Student: The target is an Actinomadura protein containing an RNA polymerase sigma factor 70 region 4 type 2 domain: MGKHTGSLAPGLPGERARPAVVARAFQTLPSAHREILTETVFRDRSVNEAAATLGVPVDVVKVRVYHALRALNTALSAPHPMM

The starting antibody Fv is: VH: EVQLVESGGGLVQPGGSLRLSCAASGFMFDFRVMNWVRQAPGKGLEWVGEIKNKVDGGTTHYAESVKGRFTISRDDSKNSLYLQMNSLKTEDTAVYYCARGPLLFGGIYLHNNKDSPWGQGTTVTVSS VL: DIVMTQTPLSLSVTPGQPASISCKSSQSLLDSDGKTYLNWVLQKPGQSPQRLIYEVSNRDSGVPDRFSGSGSGTDFTLKISRVEAEDVGVYYCMQDLTYWTFGQGTKLEIK

The two are predicted to dock like this:
Amino acid sequence: MGKHTGSLAPGLPGERARPAVVARAFQTLPSAHREILTETVFRDRSVNEAAATLGVPVDVVKVRVYHALRALNTALSAPHPMM
Amino acid sequence: EVQLVESGGGLVQPGGSLRLSCAASGFMFDFRVMNWVRQAPGKGLEWVGEIKNKVDGGTTHYAESVKGRFTISRDDSKNSLYLQMNSLKTEDTAVYYCARGPLLFGGIYLHNNKDSPWGQGTTVTVSS
Amino acid sequence: DIVMTQTPLSLSVTPGQPASISCKSSQSLLDSDGKTYLNWVLQKPGQSPQRLIYEVSNRDSGVPDRFSGSGSGTDFTLKISRVEAEDVGVYYCMQDLTYWTFGQGTKLEIK
Repeated sequence: MGKHTGSLAPGLPGERARPAVVARAFQTLPSAHREILTETVFRDRSVNEAAATLGVPVDVVKVRVYHALRALNTALSAPHPMM
Repeated sequence: EVQLVESGGGLVQPGGSLRLSCAASGFMFDFRVMNWVRQAPGKGLEWVGEIKNKVDGGTTHYAESVKGRFTISRDDSKNSLYLQMNSLKTEDTAVYYCARGPLLFGGIYLHNNKDSPWGQGTTVTVSS
Repeated sequence: DIVMTQTPLSLSVTPGQPASISCKSSQSLLDSDGKTYLNWVLQKPGQSPQRLIYEVSNRDSGVPDRFSGSGSGTDFTLKISRVEAEDVGVYYCMQDLTYWTFGQGTKLEIK
């Protein structure tokens, strides 16, 4: 079984994940991942704004976002028959 | 604070080559689809192509008018986008803009409705 | 490819009067996420393009509320309730559902 449940296929802009599917996967994440994704991805705060808010260098923000996005992607890949 | 700055434009002969750069700052460049758009003198906007983030394979897609001649690449360590233009034609004369696309990670498009900054553009003139 | 068609291609408007620009797409811009991927972009004379409206009706930050977008499916409209001198330029509708496609542009001038 090589497919992602609920994932959009790469390169197909019209196959975006439904908000409810993303929200469910988001809720399974540790709070630190939820916090950084909320500020940077969902609220679209600049890297500089997030770095200032968290009191860390810009590169640290990027690393945290990367790991949080990996965790979200893994959660979205979990099998879900209804999706 | 989000900024996109294009450079590398100039005068070049038909059949020649030119490489454009776009320096990005103030956002998560690594996770964004990036686009090139051009505008010939006195004409409308024309999409040139896109490149996806490297995690999703860094794949590209091009308008038919430039396919096979133009190559989009990116260097995430420098927050930079590039357009390599080969076999240039007079109809490639235009102002070239880089533009930020949606956030993409692991095959998932996230939060595609934010600030859509455009750079100031860089001018390419292809003439004998 | 999704073709975007604008009408009119040119408008000349007395200051203070309303203006309306129509945009039609060759296929629905509604995606499975419930969003409609239609934008309005303004290019003022001598300037870079700037987005005014995203997802049909959402104004970008700093865009005056005299600009409003509406429509669904394949038919969209940009309205300016009271045109001002600073509104001159070329208005493009643009879809970003499947790559990007622009309409031909509508040039807005002041009488």

How does it sit?

Tutor: All structures and outcomes here are computed predictions, plausible but untested by experiment. Numbering is sequential along each chain; H: and L: mark the antibody's heavy and light chains, and unprefixed residues are the target's.

H:Met28, H:Phe31 and H:Phe105 lie along the helix bearing Val65, Tyr66 and Leu69, while H:Leu103 covers Val41. H:Arg32 and H:Arg100 form salt bridges with Asp44, and the light chain gathers around Arg16 in a target loop.

Student: What happens with valine in place of L:Tyr37?

Tutor: It is expected to reduce affinity. The tyrosine rests against Arg16, which valine may be too short to reach, but the mutant cannot be placed reliably.

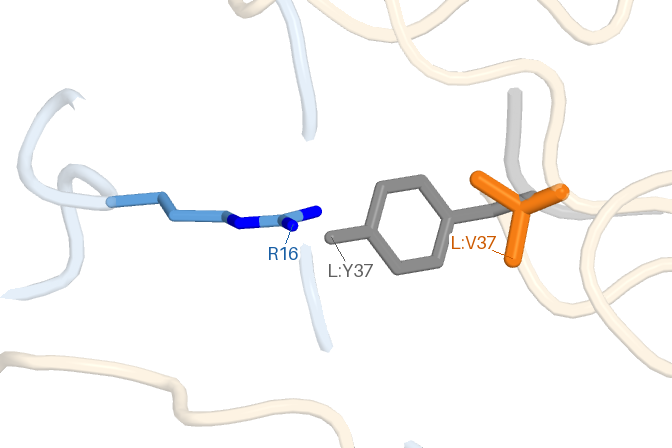
Valine in place of L:Tyr37 near Arg16, with the old side chain gray, the new orange and target residues blue. Only one of the repeated predictions is pictured each time, with dashes for its possible hydrogen bonds; some don't hold up in repeat predictions, and the text doesn't count them.

Student: And threonine in place of H:Tyr109, with glutamate in place of L:Asp31?

Tutor: Predicted affinity hardly changes, so neither is kept. Threonine retains contact with Arg16 but loses Leu8. Glutamate preserves the Arg16 salt bridge and adds a hydrogen bond to the Gly14 backbone. Gains and losses may cancel.

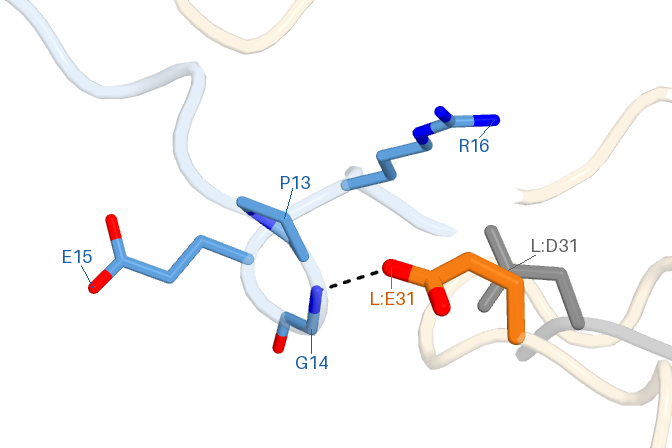
Glutamate in place of L:Asp31, with Gly14 and Arg16.

Student: What about arginine in place of H:Ile108?

Tutor: The modelled interaction gets stronger, and this mutant becomes the working design. Arginine keeps isoleucine's contact with Leu76 and adds hydrogen bonds to Asn73 and Ser77, which probably explains the gain.

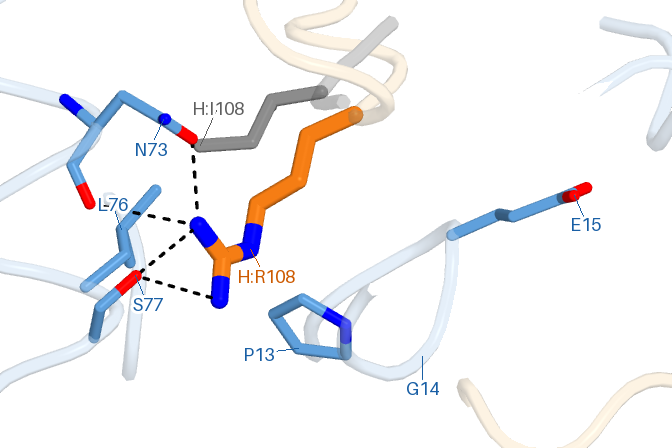
Arginine in place of H:Ile108, with Asn73, Leu76 and Ser77.

Student: Aspartate in place of H:Met28?

Tutor: That is expected to reduce affinity. Methionine lies against Thr40, Val47 and Val65, whereas aspartate reaches only Val47. A short, charged side chain seems ill suited to this largely nonpolar patch.

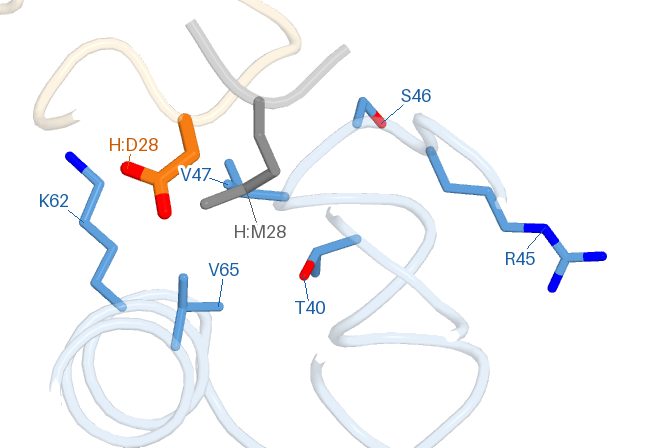
Aspartate in place of H:Met28, with Thr40, Val47 and Val65.

Student: How does tyrosine in place of H:Phe27 fare?

Tutor: The modelled interaction stays about level, so phenylalanine remains. It only grazes Asp44, Arg45 and Ser46, and tyrosine finds no lasting partner on the target.

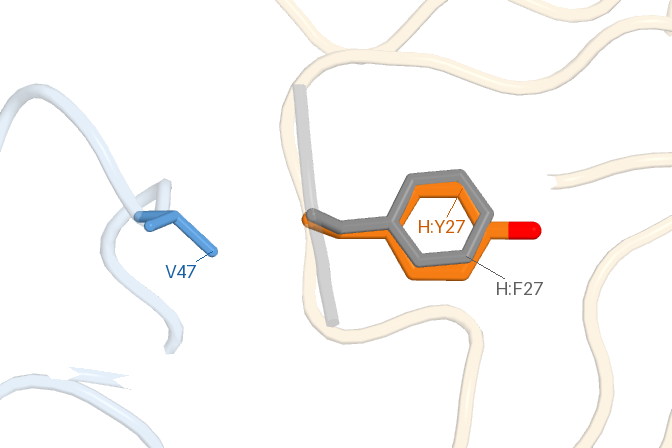
Tyrosine in place of H:Phe27 near Val47, with the old binder overlaid on the new pose.

Student: Asparagine in place of H:Gly106, with aspartate in place of H:His111?

Tutor: The modelled interaction gets weaker. Position H:106 skims Asn73 either way, and H:111 trades a faint contact with Arg16 for one with Val41. These contacts don't explain the loss, and neither mutation can be singled out.

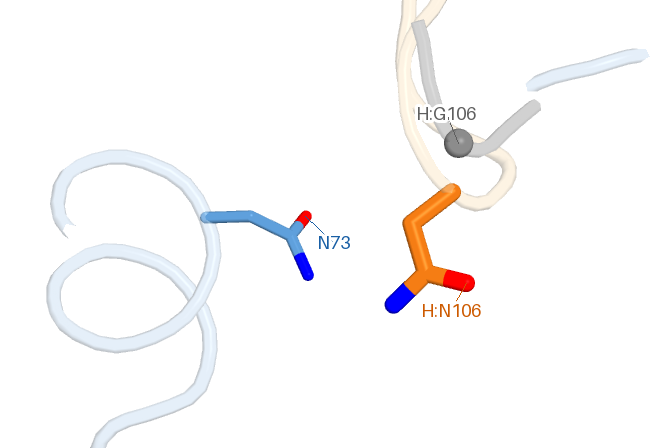
Asparagine in place of H:Gly106, with Asn73.

Student: What does tyrosine in place of H:Phe31 do?

Tutor: It is expected to enhance affinity and joins the working design. The ring keeps Val65 and Leu69 but leaves Tyr66. The antibody shifts, and H:Asn113 gains a hydrogen bond to the Val41 backbone, so the benefit may be indirect.

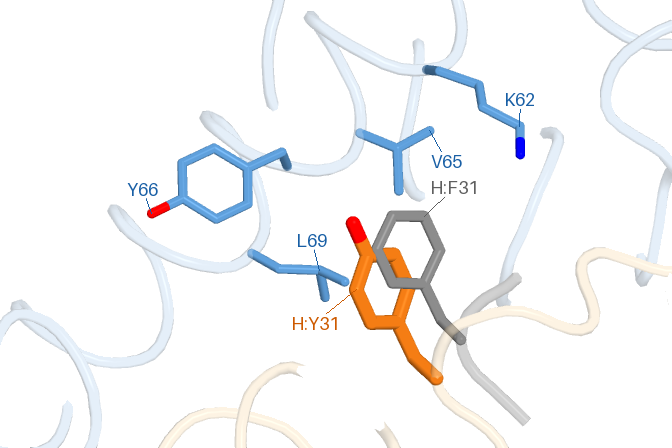
Tyrosine in place of H:Phe31, with Val65, Tyr66 and Leu69.

Student: Lysine in place of L:Asp31, plus isoleucine in place of L:Asp33?

Tutor: The modelled interaction gets much weaker. Isoleucine still touches Arg16, but lysine loses aspartate's salt bridge to it, plausibly being repelled. The antibody moves, and although L:Asp96 now pairs with Arg16, the links from H:Gly107 and H:Arg108 to Glu15 disappear.

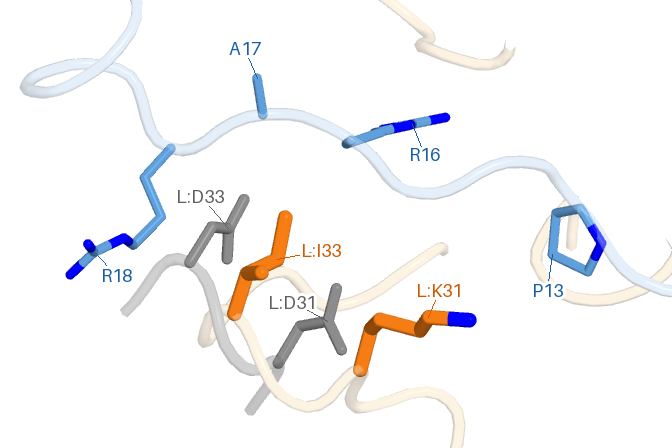
Lysine in place of L:Asp31 and isoleucine in place of L:Asp33, around Arg16.

Student: And histidine in place of L:Asp31?

Tutor: This is expected to reduce affinity sharply. The salt bridge gives way to a glancing contact with Arg16, and the L:Leu97 backbone loses its hydrogen bond to that arginine. As a lone mutation, it suggests that negative charge here matters.

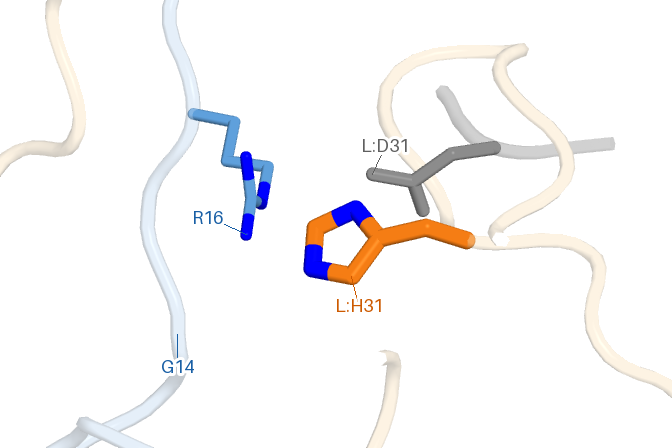
Histidine in place of L:Asp31, with Gly14 and Arg16.

Student: Isoleucine in place of H:Met28, with phenylalanine in place of H:His111?

Tutor: Expected affinity is essentially unchanged, and neither is adopted. Isoleucine exchanges Lys62 for Thr40, while phenylalanine adds Val22 and Leu72 to histidine's Val41 and Phe42. The extra packing may be offset as H:Asn113 loses its hydrogen bond and H:Asp115 approaches the similarly charged Asp44.

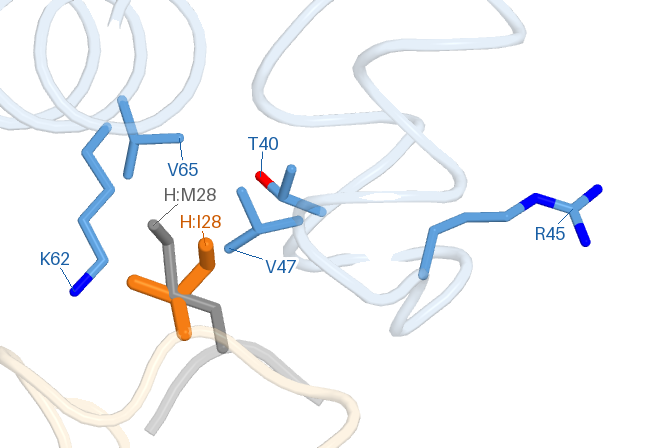
Isoleucine in place of H:Met28, with Thr40, Val47 and Val65.

Student: What about tyrosine in place of H:Val55?

Tutor: The modelled interaction gets weaker. Tyrosine settles against Tyr66, which valine only brushes, but H:Asp30 loses its salt bridge with Lys62 and H:Asn113 its bond to Val41. Accommodating the ring may cost more than it gains.

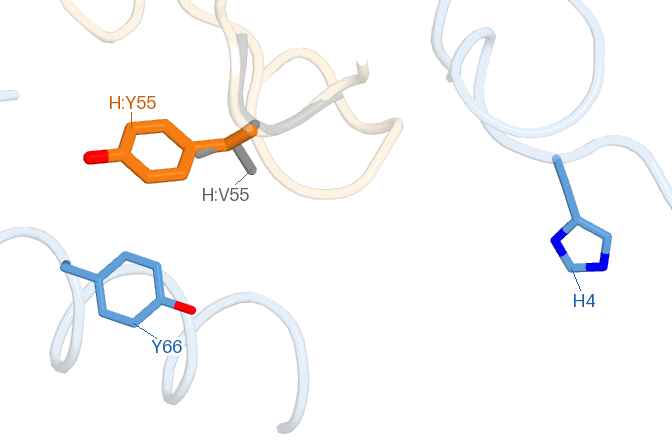
Tyrosine in place of H:Val55, with His4 and Tyr66.

Student: Arginine in place of H:Lys52?

Tutor: Predicted affinity holds steady, so lysine stays. Packing against Leu12 becomes a hydrogen bond to its backbone, apparently an even trade.

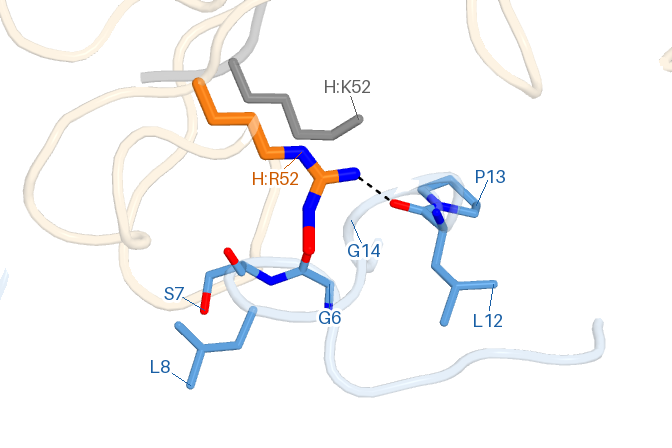
Arginine in place of H:Lys52, with Leu12 and its neighbors.

Student: Aspartate in place of H:Leu103, with arginine in place of L:Asp31?

Tutor: The pair is expected to reduce affinity greatly. No dependable arrangement emerges, so the new contacts are unknown. Putting a charge where leucine covers Val41 and reversing the charge facing Arg16 could both contribute.

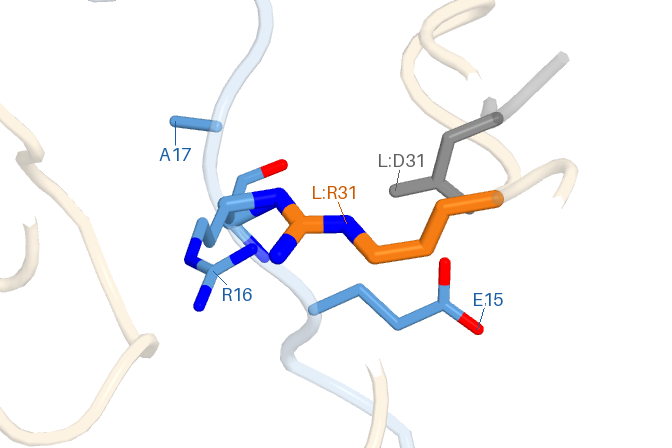
Arginine in place of L:Asp31, with Glu15, Arg16 and Ala17.

Student: Tryptophan in place of H:Asp30, with isoleucine in place of H:Tyr31?

Tutor: The modelled interaction gets far weaker. Tryptophan reaches Val65 and Tyr66 but forfeits the Lys62 salt bridge, and isoleucine keeps Leu69 but loses Val65. H:Arg108 and H:Asn113 also lose polar contacts, suggesting that the disturbance spreads.

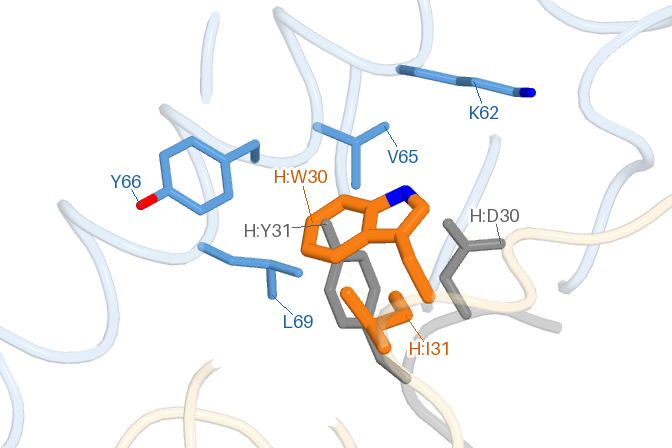
Tryptophan in place of H:Asp30 and isoleucine in place of H:Tyr31, with Lys62, Val65, Tyr66 and Leu69.

Student: How about phenylalanine in place of H:Met28?

Tutor: The modelled interaction is about as strong, and methionine stays. The ring keeps Val47, Lys62 and Val65 and adds Thr40. This patch seems to accept several hydrophobic shapes.

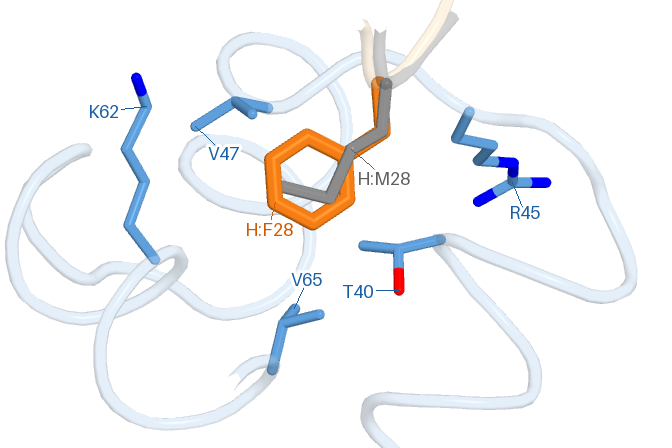
Phenylalanine in place of H:Met28, with Thr40, Val47, Lys62 and Val65.

Student: Leucine in place of H:Arg108, with asparagine in place of L:Asp33?

Tutor: Together they are expected to enhance affinity, and both enter the working design. Leucine gives up arginine's polar links to Glu15, Asn73 and Ser77 and nestles among Val22, Leu72 and Leu76. Asparagine keeps Arg16 and adds Arg18. The antibody shifts, bringing H:Asp56 and H:Leu104 onto Pro10 while separating H:Asp30 from Lys62. Burying nonpolar surface may help, but neither mutation can take sole credit.

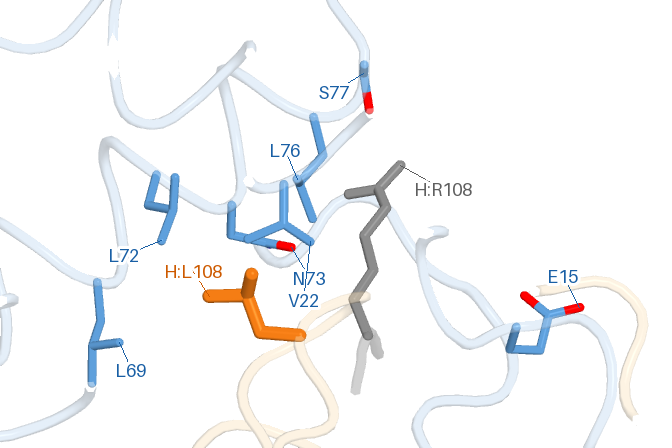
Leucine in place of H:Arg108, with Val22, Leu72 and Leu76.

Student: And alanine in place of L:Tyr99?

Tutor: Predicted affinity stays much the same, so tyrosine remains. It only brushes Leu12, and alanine makes no persistent contact, so there is probably little to lose.

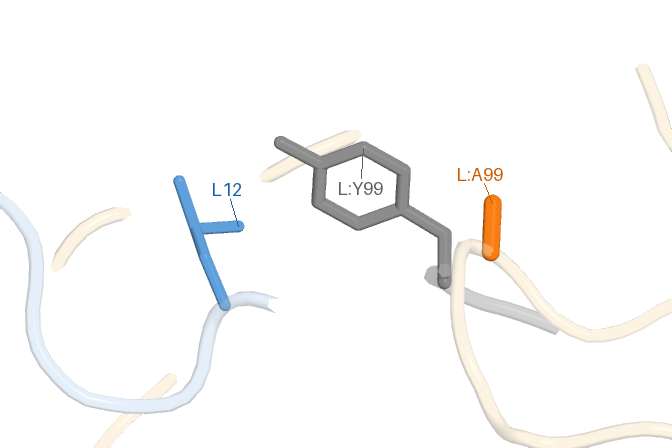
Alanine in place of L:Tyr99, with Leu12.

Student: Which design comes out best overall?

Tutor: The one with tyrosine in place of H:Phe31, leucine in place of H:Ile108 and asparagine in place of L:Asp33. Its interface is confidently predicted, and its modelled interaction is far stronger than the starting design's.

Its sequence is: VH: EVQLVESGGGLVQPGGSLRLSCAASGFMFDYRVMNWVRQAPGKGLEWVGEIKNKVDGGTTHYAESVKGRFTISRDDSKNSLYLQMNSLKTEDTAVYYCARGPLLFGGLYLHNNKDSPWGQGTTVTVSS VL: DIVMTQTPLSLSVTPGQPASISCKSSQSLLDSNGKTYLNWVLQKPGQSPQRLIYEVSNRDSGVPDRFSGSGSGTDFTLKISRVEAEDVGVYYCMQDLTYWTFGQGTKLEIK

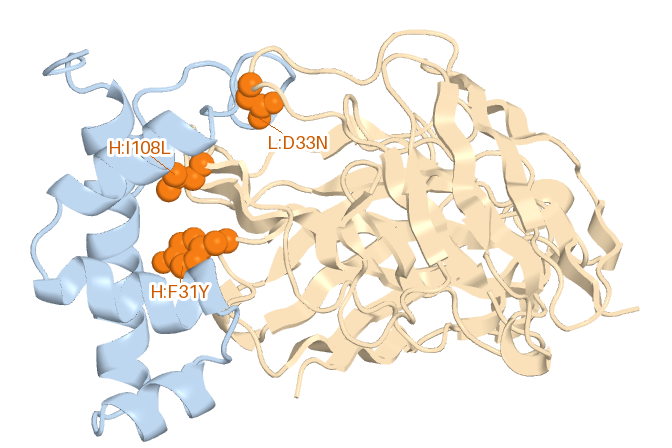
The final complex, target pale blue and binder pale orange, with side chains that differ from the start as orange spheres.

Student: What does this target want from a binder?

Tutor: The predictions favor hydrophobic side chains against its helices: a sizeable nonpolar residue at H:28, tyrosine at H:31, and leucine at H:108, the latter assessed only together with L:Asn33. H:Leu103 and H:Phe105 extend that surface, while H:Arg32 and H:Arg100 pair with Asp44, though no mutant isolates their contributions.

Around Arg16, they favor tyrosine at L:37 and an acidic residue at L:31, although in the final design that aspartate meets Pro13 and the Gly14 backbone instead of bridging to Arg16. They argue against histidine or positive charge at L:31, aspartate on the nonpolar patches, and added bulk at H:30 or H:55. Extra contacts alone are no assurance of higher predicted affinity, because others can be lost elsewhere.